The target is a bacterial ribosomal-protein-alanine N-acetyltransferase.

Target sequence: MISLIKLSEEAFTLYRDQILAIEKASFPSPWGARAFLEEARNPVSYLWALRKGEHILGYICFWMFAGEVHLLNIAIHPQHRRQGLGTALLKKMKSFALSQAIEKIYLEVRPSNVAARRFYTKAGFQERGRRKRYYTDTGEDAIVMSLELFDRSESRAERCGAAGMTFSTSEAQKDFEVSKKRIDLPF

Starting minibinder: MRRRFISDSVLERLQQSDDKDVPPEIKDAFFRKKKAAHNNDDEKYAEAAEEFYELVEKFEEENQ

Here is the predicted structure of the unmutated complex.
């Protein structure tokens, strides 16, 4: 059974070594423990993990602020990639954003990270611009991508009227079991 | 760095506000926090986070 859990400070501390190992295997400038703890304490941040038994399979970090969602970090354990786990995490973030009447999700990605760009494009994100020399380790620009959430069937006001939806670990498990897409994250 | 005195109602308003309704200095601090997080720059993150919370507190005081 795979569950979606919130990484509180306590939960992060419990799974610290696993999360840091995934992060180090996933990014050229990996977050340290301090960054994860700050996100666990940040009131506009959502830091969620996929867990199977005592194993962390992946995690997502996004902010909700000013009517927008900003995806900051998403990573899947190297041995569990290409099993649809990244797609499932994005779907959970999108469902949550819709429940909060958020209209847009934004992210930044390195031009050199072709695998991640392809993953986001498949998820419906579109390139919107660049932030010059955003990544200080390489001097790369960031490509800014966005996803529009509402324009097909409902207005934001109608979605906001359904406020009060809650996440549960049972919901995460259900969605996860039907998602079998393989996605190579991150790169 | 801490979020000790931000009321839940102010924070909820800022999360749900249209971008144009959020004071630009709060948005600037938010962006600098995001860039610092992406670059694993703990010192710049702490600076931007502290500024963000101070500005939110000031915003709350002005809209009491």
């Amino acid at each position: 059974m795979i569950s979606l859990i919130k990484l509180s400070e306590e939960a992060f501390t419990l799974y610290r070594d696993q999360i840091l190992a995934i992060e180090k295997a996933s990014f050229p400038s990996p977050w340290g423990a301090r960054a994860f703890l700050e996100e666990a304490r940040n009131p506009v941040s959502y830091l969620w993990a996929l867990r199977k038994g005592e194993h962390i399979l992946g995690y997502i970090c996004f902010w909700m602020f000013a009517g927008e969602v900003h995806l900051l970090n998403i990573a899947i354990h190297p041995q569990h990639r290409r099993q649809g786990l990244g797609t499932a995490l994005l779907k959970k973030m999108k469902s949550f954003a819709l429940s909060q009447a958020i209209e847009k999700i934004y992210l930044e990605v390195r031009p050199s990270n072709v695998a991640a760009r392809r993953f986001y494009t498949k998820a419906g994100f579109q390139e919107r611009g660049r932030r010059k020399r955003y990544y200080t380790d390489t001097g790369e620009d960031a490509i800014v991508m966005s996803l529009e959430l509402f324009d097909r069937s409902e207005s934001r006001a109608e979605r906001c009227g359904a406020a009060g939806m809650t996440f549960s670990t049972s919901e995460a498990q259900k969605d996860f079991e039907v998602s079998k897409k393989r996605i190579d994250l991150p790169f | 760095m801490r979020r000790r005195f931000i009321s839940d109602s102010v924070l909820e308003r800022l999360q749900q506000s249209d971008d144009k309704d959020v004071p630009p200095e709060i948005k600037d601090a938010f962006f600098r926090k995001k860039k610092a997080a992406h670059n694993n720059d703990d010192e710049k993150y702490a600076e931007a986070a502290e500024e963000f919370y101070e500005l939110v507190e000031k915003f709350e005081e002005e809209n009491q």

All structures and binding effects here are computed predictions, and none is an experimental finding.

What is your verdict on A37H, where the binder's Ala37 hydrogen-bonds through its backbone to the target's Trp31: a help, a hindrance, or neither? Neither, by prediction, so the starting sequence remains our working design. Histidine keeps that bond, touches the target's Trp31, Ala35 and Trp63, and hydrogen-bonds to its Glu39. The binder's Tyr53 meanwhile lets go of target Asn42 and Pro43, which may cancel the gain.

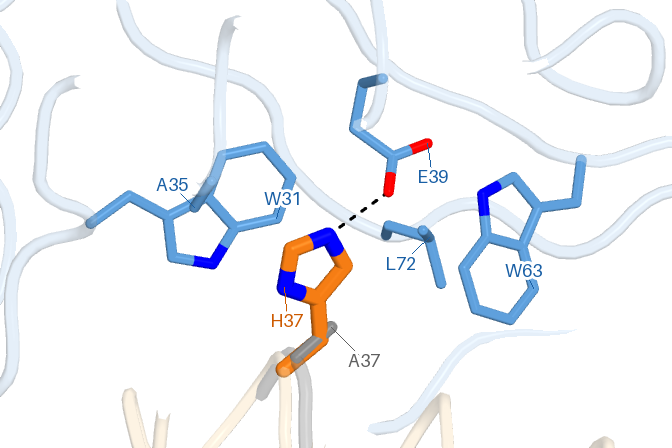
A37H, with the old side chain gray, the new one orange, and target Trp31, Ala35, Glu39 and Trp63 blue. In every panel, a dashed line is a polar contact in that particular model; only those that persist from model to model count as bonds in the text.

The binder's Leu11 rests on target Pro43. Is the binder improved by L11I? It appears not; predicted binding hardly changes, and leucine stays. Isoleucine reaches target Val44 as well as Pro43, but these similar hydrophobic side chains probably do much the same job.

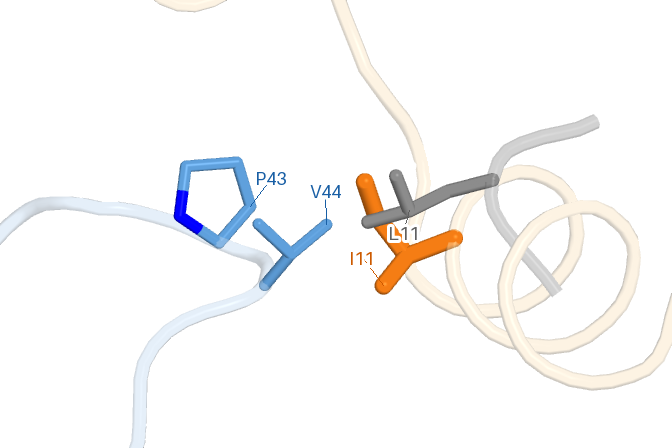
L11I beside target Pro43 and Val44.

The binder's Asp19 sits in a loop near target Glu68, and its Lys33 lies against target Trp63. Which is predicted to bind more tightly, D19K/K33M or the working design? The variant, which becomes the working design. Lys19 turns a pairing of like charges into a salt bridge with Glu68, while Met33 offers Trp63 an uncharged neighbour. Both make chemical sense, and this design cannot divide the credit.

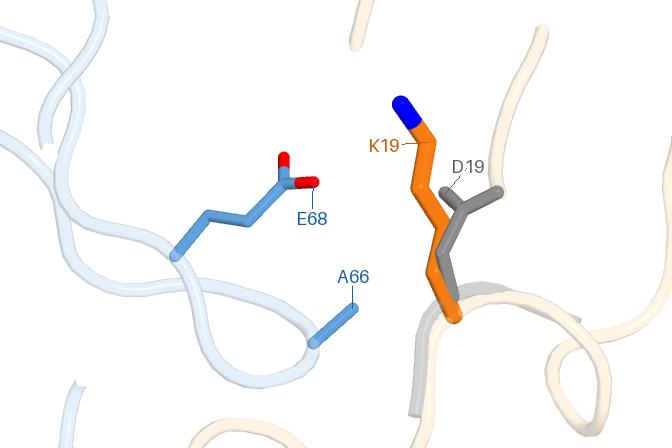
D19K beside target Ala66 and Glu68.

Assume we introduce R3F, replacing a binder arginine that only grazes target Arg41. Is binding predicted to drop? Yes, and the mutation is set aside. Phenylalanine settles against the target's Arg41 and Pro43, while the salt bridge from binder Asp18 to target Arg156 disappears. These contacts do not clearly explain the drop.

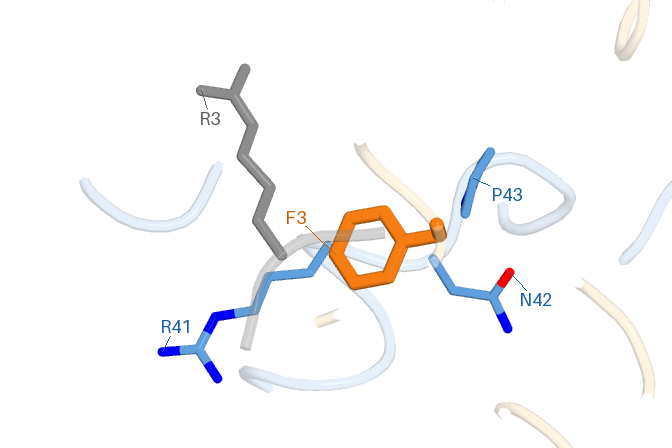
R3F near target Arg41, Asn42 and Pro43, with the old binder laid onto the new pose.

The binder's Arg2 brushes target Arg41, and its Lys19 pairs with target Glu68. Is it true that R2S/K19D would leave binding unaffected? No, predicted binding falls, so we keep neither mutation. Ser2 finds no lasting partner, and Asp19 again puts a negative charge beside Glu68. That repulsion is the likely cause, although R2S may contribute.

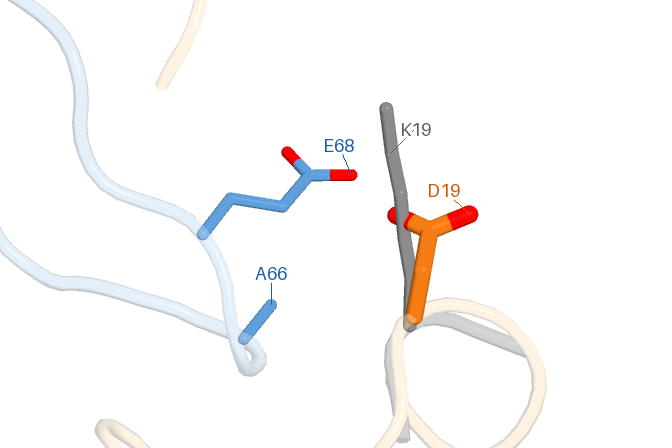
K19D beside target Ala66 and Glu68.

Suppose we can afford only variants that improve binding. Does E12N/D18M qualify, given that binder Glu12 has no stable contact and binder Asp18 forms a salt bridge with target Arg156? It doesn't; predicted binding is flat, and the working design stands. Asn12 stays free, and Met18 trades the bridge for contact with target Phe65. The binder's Leu14 and Gln15 lose backbone hydrogen bonds to target Ala66 and Gly67, perhaps offsetting that hydrophobic gain.

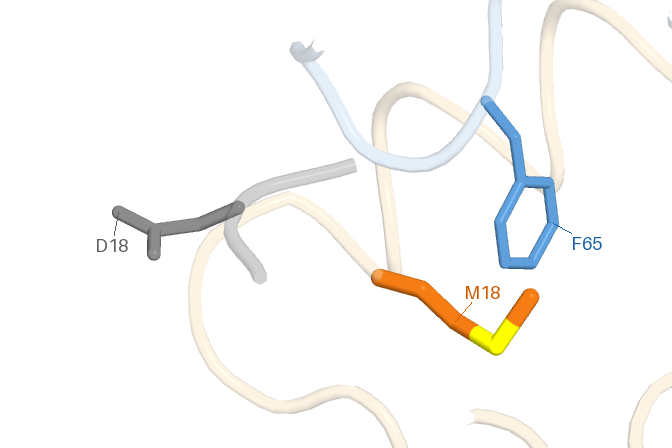
D18M near target Phe65, with the old binder laid onto the new pose.

The binder's Asn39 touches target Tyr135 and hydrogen-bonds to the backbones of target Tyr134 and Thr136, as well as to the Thr136 side chain. Binder Phe52 leans on target Phe65. Is N39Q/F52W a help, a hindrance, or neither? A large hindrance, the model says, and it is discarded. Of those hydrogen bonds, Gln39 keeps only the one to Tyr134, while Trp52 adds contact with target Val44. Glutamine's extra carbon plausibly carries the amide out of register with the target loop, though the bulkier tryptophan may share the blame.

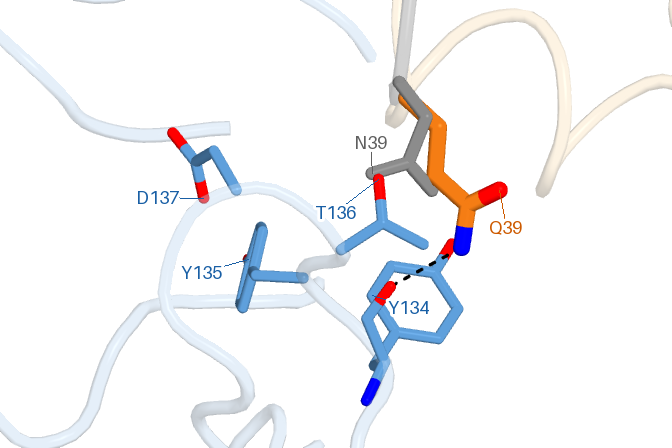
N39Q beside target Tyr134, Tyr135, Thr136 and Asp137.

The binder's Lys35 touches target Tyr134, while its Tyr45 meets target Glu38 and Trp63 and hydrogen-bonds to target Glu39 and Asn42. Does K35V/Y45K improve the binder? Apparently not; computed binding is about the same, and neither mutation is kept. Val35 still touches Tyr134, and Lys45 replaces the tyrosine's contacts with a salt bridge to Glu39. Charge pairing may roughly repay the loss of the ring on this acidic patch.

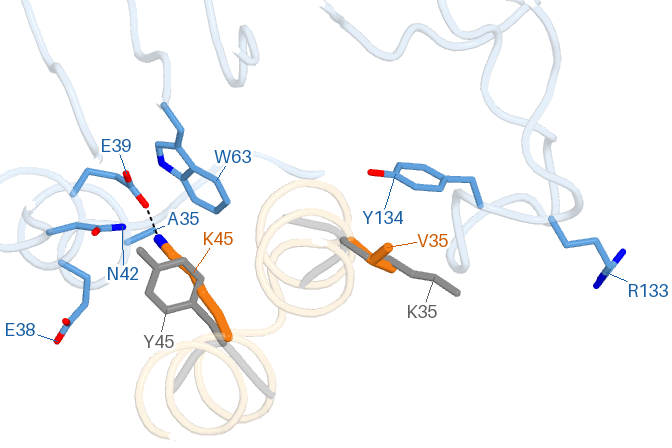
Y45K and K35V with target Glu38, Glu39, Asn42, Trp63 and Tyr134.

The binder's Leu14 lies against target Phe65 and shares a backbone hydrogen bond with target Ala66. Compare L14W with the working design: which should bind more tightly? The prediction favors L14W, and we carry it forward. Tryptophan keeps the same partners, so its broad ring probably covers Phe65 more fully. The gain comes despite losing the bridge from binder Asp18 to target Arg156, which suggests that bridge is dispensable.

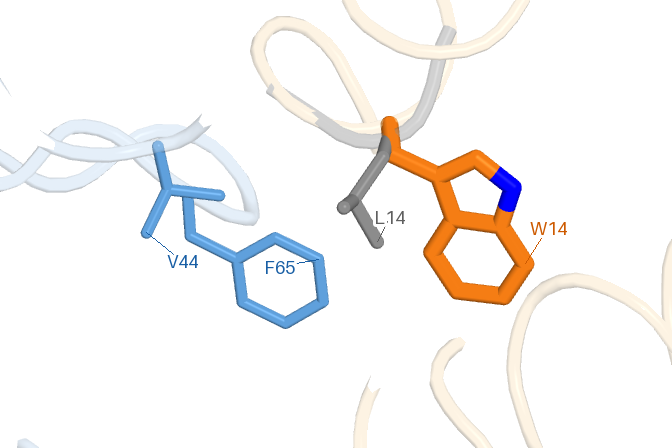
L14W beside target Val44 and Phe65.

Assume A37M is introduced, at the binder alanine whose backbone bonds to target Trp31. Is binding expected to drop? Yes, so alanine stays. Methionine reaches the target's Trp31, Glu39, Trp63 and Leu72, but binder Tyr45 loses its hydrogen bond to Glu39, and binder Phe52 and Tyr53 lose contacts with target Val44. As with histidine, bulk here seems to unsettle the binder's third helix, and methionine brings no compensating hydrogen bond.

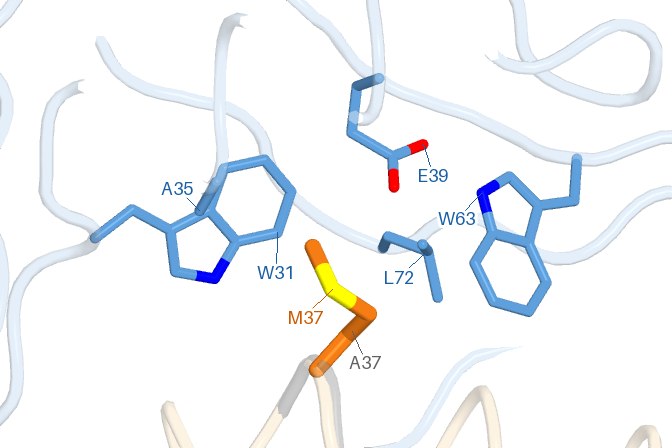
A37M among target Trp31, Glu39, Trp63 and Leu72.

The binder's Leu11 touches target Pro43, and its Lys19 now meets target Leu185 and Phe187 besides pairing with Glu68. Would L11Y/K19F leave binding unaffected? Essentially yes, in the model, and we keep the working design. The pose shifts: Tyr11 hardly reaches the target, Phe19 lies on target Ala66 and Gly67, and binder Phe5 takes up target Pro43 and Val44. Avoiding a negative charge at position 19 may matter more than the salt bridge itself, though the shift clouds the comparison.

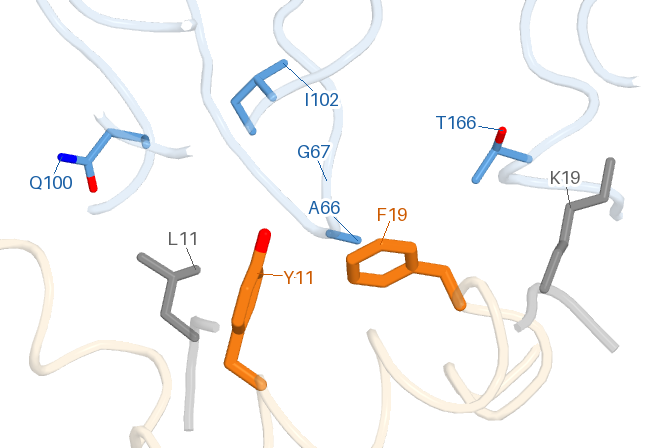
K19F and L11Y near target Ala66, Gly67 and Gln100, with the old binder laid onto the new pose.

Binder Leu11 sits on target Pro43, and binder Phe30 nestles among target Trp63, Phe65, His70 and Phe187. If our budget covers only improvements, does L11M/F30Y qualify? It doesn't; predicted binding stays level, and we pass it over. Met11 adds contact with target Val44. Tyr30 gains a hydrogen bond to His70 as binder Lys34 loses its own, which looks like an even exchange.

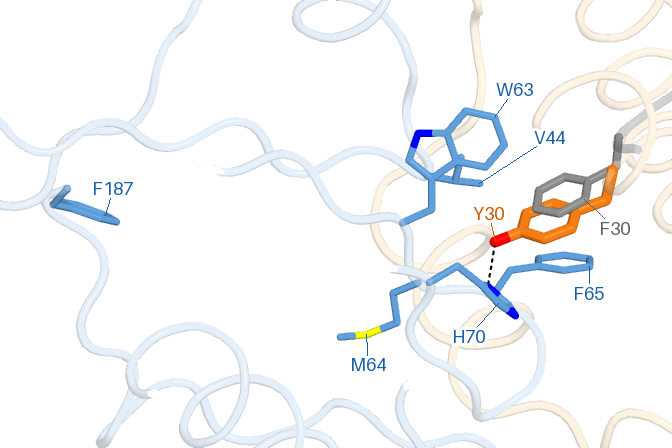
F30Y among target Trp63, Phe65, His70 and Phe187.

How would you judge M33Q, at the binder methionine lying against target Trp63: help, hindrance, or neither? Neither, according to the prediction, and methionine remains. Glutamine keeps the Trp63 contact and adds a hydrogen bond to target Asn42. That bond may only repay the cost of taking an amide out of water.

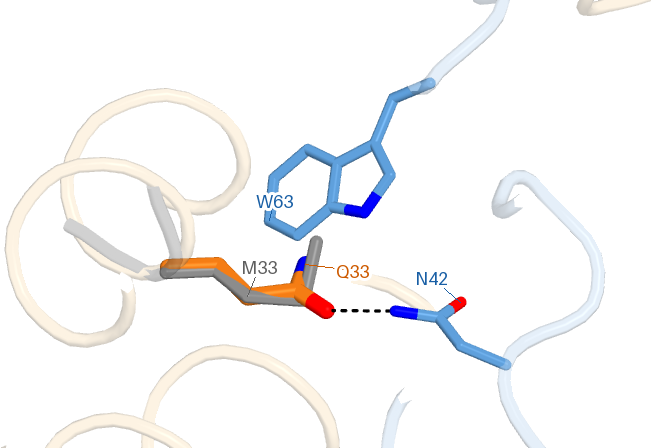
M33Q beside target Asn42 and Trp63.

The binder's Trp14 meets target Phe65 and Ala66, and its Asn39 hydrogen-bonds to target Tyr134 and Thr136. Is the binder improved by W14F/N39T? It appears not; predicted binding worsens sharply, and both mutations are dropped. Phe14 retains the same partners, whereas Thr39 touches target Tyr134 and Tyr135 without any of asparagine's hydrogen bonds. Both designs that replace Asn39 fare very poorly, which points to those bonds, although neither isolates the position and the smaller ring at 14 may also cost something.

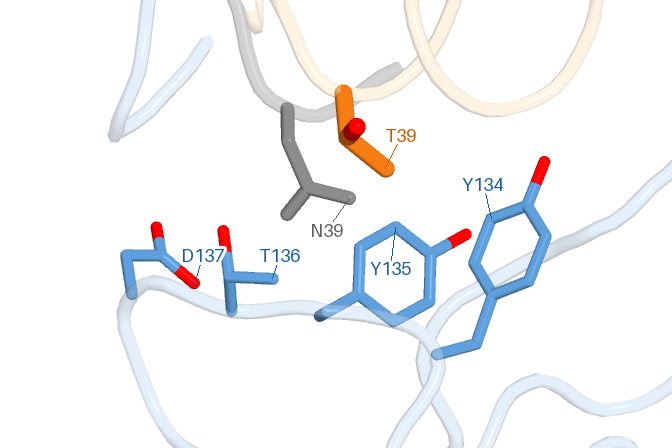
N39T beside target Tyr134, Tyr135, Thr136 and Asp137.

Binder Gln16 hydrogen-bonds to the backbone of target Gln100, while binder His38 touches target Glu108 and hydrogen-bonds to target Tyr134. Which binds more tightly in the model, Q16T/H38Q or the working design? Neither; they look equivalent, so nothing is carried forward. Thr16 only skims the target. Gln38 hydrogen-bonds to both Glu108 and Tyr134 and touches target Leu72, so another polar side chain can apparently stand in for histidine.

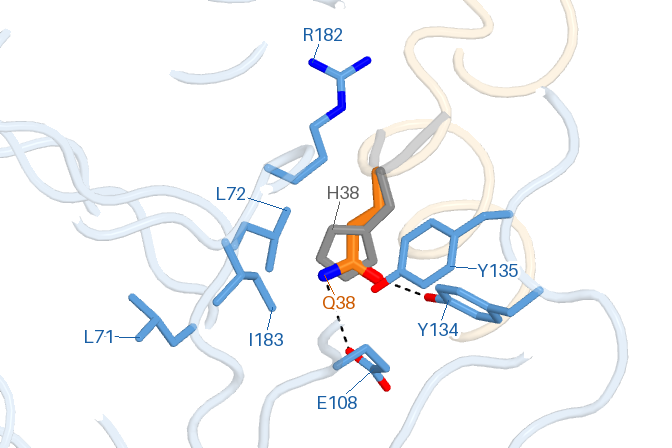
H38Q among target Leu72, Glu108, Tyr134 and Tyr135.

The binder's Gln15 touches target Met64, hydrogen-bonds to target Tyr46 and shares a backbone bond with target Gly67. Binder Phe30 sits among the target's Trp63, Phe65, His70 and Phe187. With Q15E/F30A, is binding predicted to drop? Yes, and the working design is unchanged. Glu15 keeps only the Met64 contact, and Ala30 no longer reaches Trp63 or His70. The lost hydrogen bonds, the missing ring, or both could be responsible.

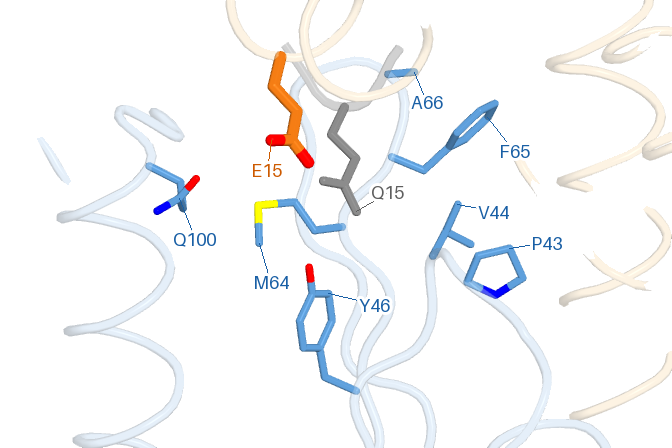
Q15E near target Tyr46, Met64, Phe65 and Ala66.

Neither Arg3 nor Glu12 of the binder now holds a steady contact with the target. Is it true that R3F/E12K would leave binding unaffected? No, predicted binding rises, and we adopt both mutations. Phe3 lies along target Arg41, Asn42 and Pro43, Lys12 just brushes target Gln100, and the backbone of binder Met1 gains a hydrogen bond to target Glu38. Remember that R3F alone was unfavorable before Trp14 arrived. The ring may seat differently in this background, or Lys12 may help through its charge; the contacts do not settle it.

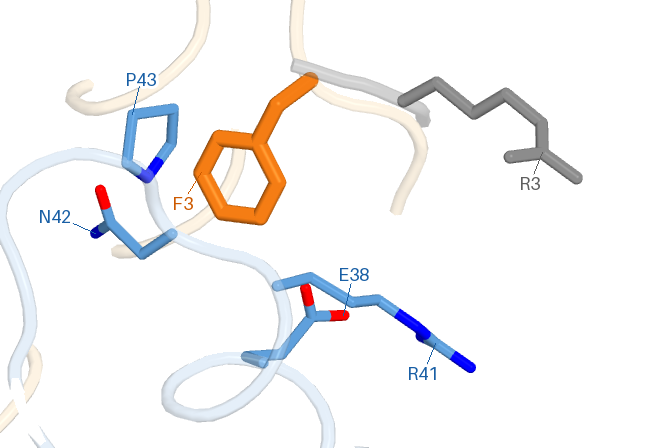
R3F beside target Glu38, Arg41, Asn42 and Pro43.

The best design overall carries R3F/E12K/L14W/D19K/K33M. It is predicted to bind far better than the start, and its interface is modelled with confidence.

Final sequence: MRFRFISDSVLKRWQQSDKKDVPPEIKDAFFRMKKAAHNNDDEKYAEAAEEFYELVEKFEEENQ

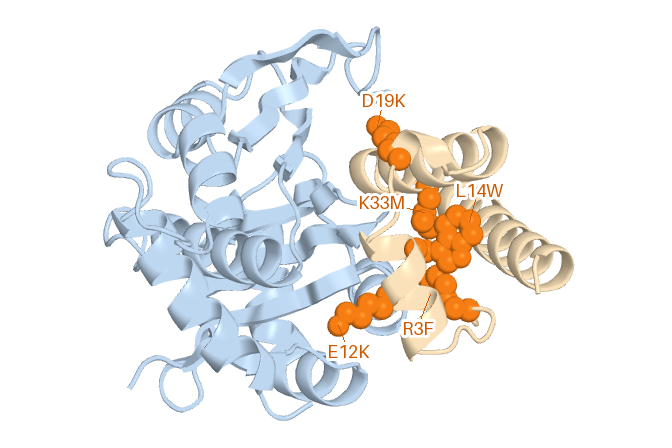
The final complex, with the target pale blue, the binder pale orange, and side chains that differ from the start as orange spheres.

So what does this target want from a binder? The predictions favor hydrophobic cover for its Trp63 and Phe65, supplied by a tryptophan at binder position 14, the only mutation that helps on its own, and probably by an aromatic ring at 30. At 33, methionine and glutamine serve equally. They also favor asparagine at binder position 39, whose short amide fits the target loop from Tyr134 to Thr136, with a hydrogen-bonding neighbour at 38. Glutamine at 15 appears worth keeping for its bond to target Tyr46, and lysine at 19 suits target Glu68. Phenylalanine at 3 is favored only in the design that also has binder Lys12 and Trp14.

And what should a binder avoid? The predictions argue against an acidic residue at position 19 and against methionine at 37, where alanine is enough. Replacing binder Asn39 or stripping the ring from binder Phe30 also looks costly, though the evidence at 19, 30 and 39 comes from paired mutations. A new contact often comes with a loss elsewhere, so the predictions favor mutations that improve the local fit while the main interface stays in place.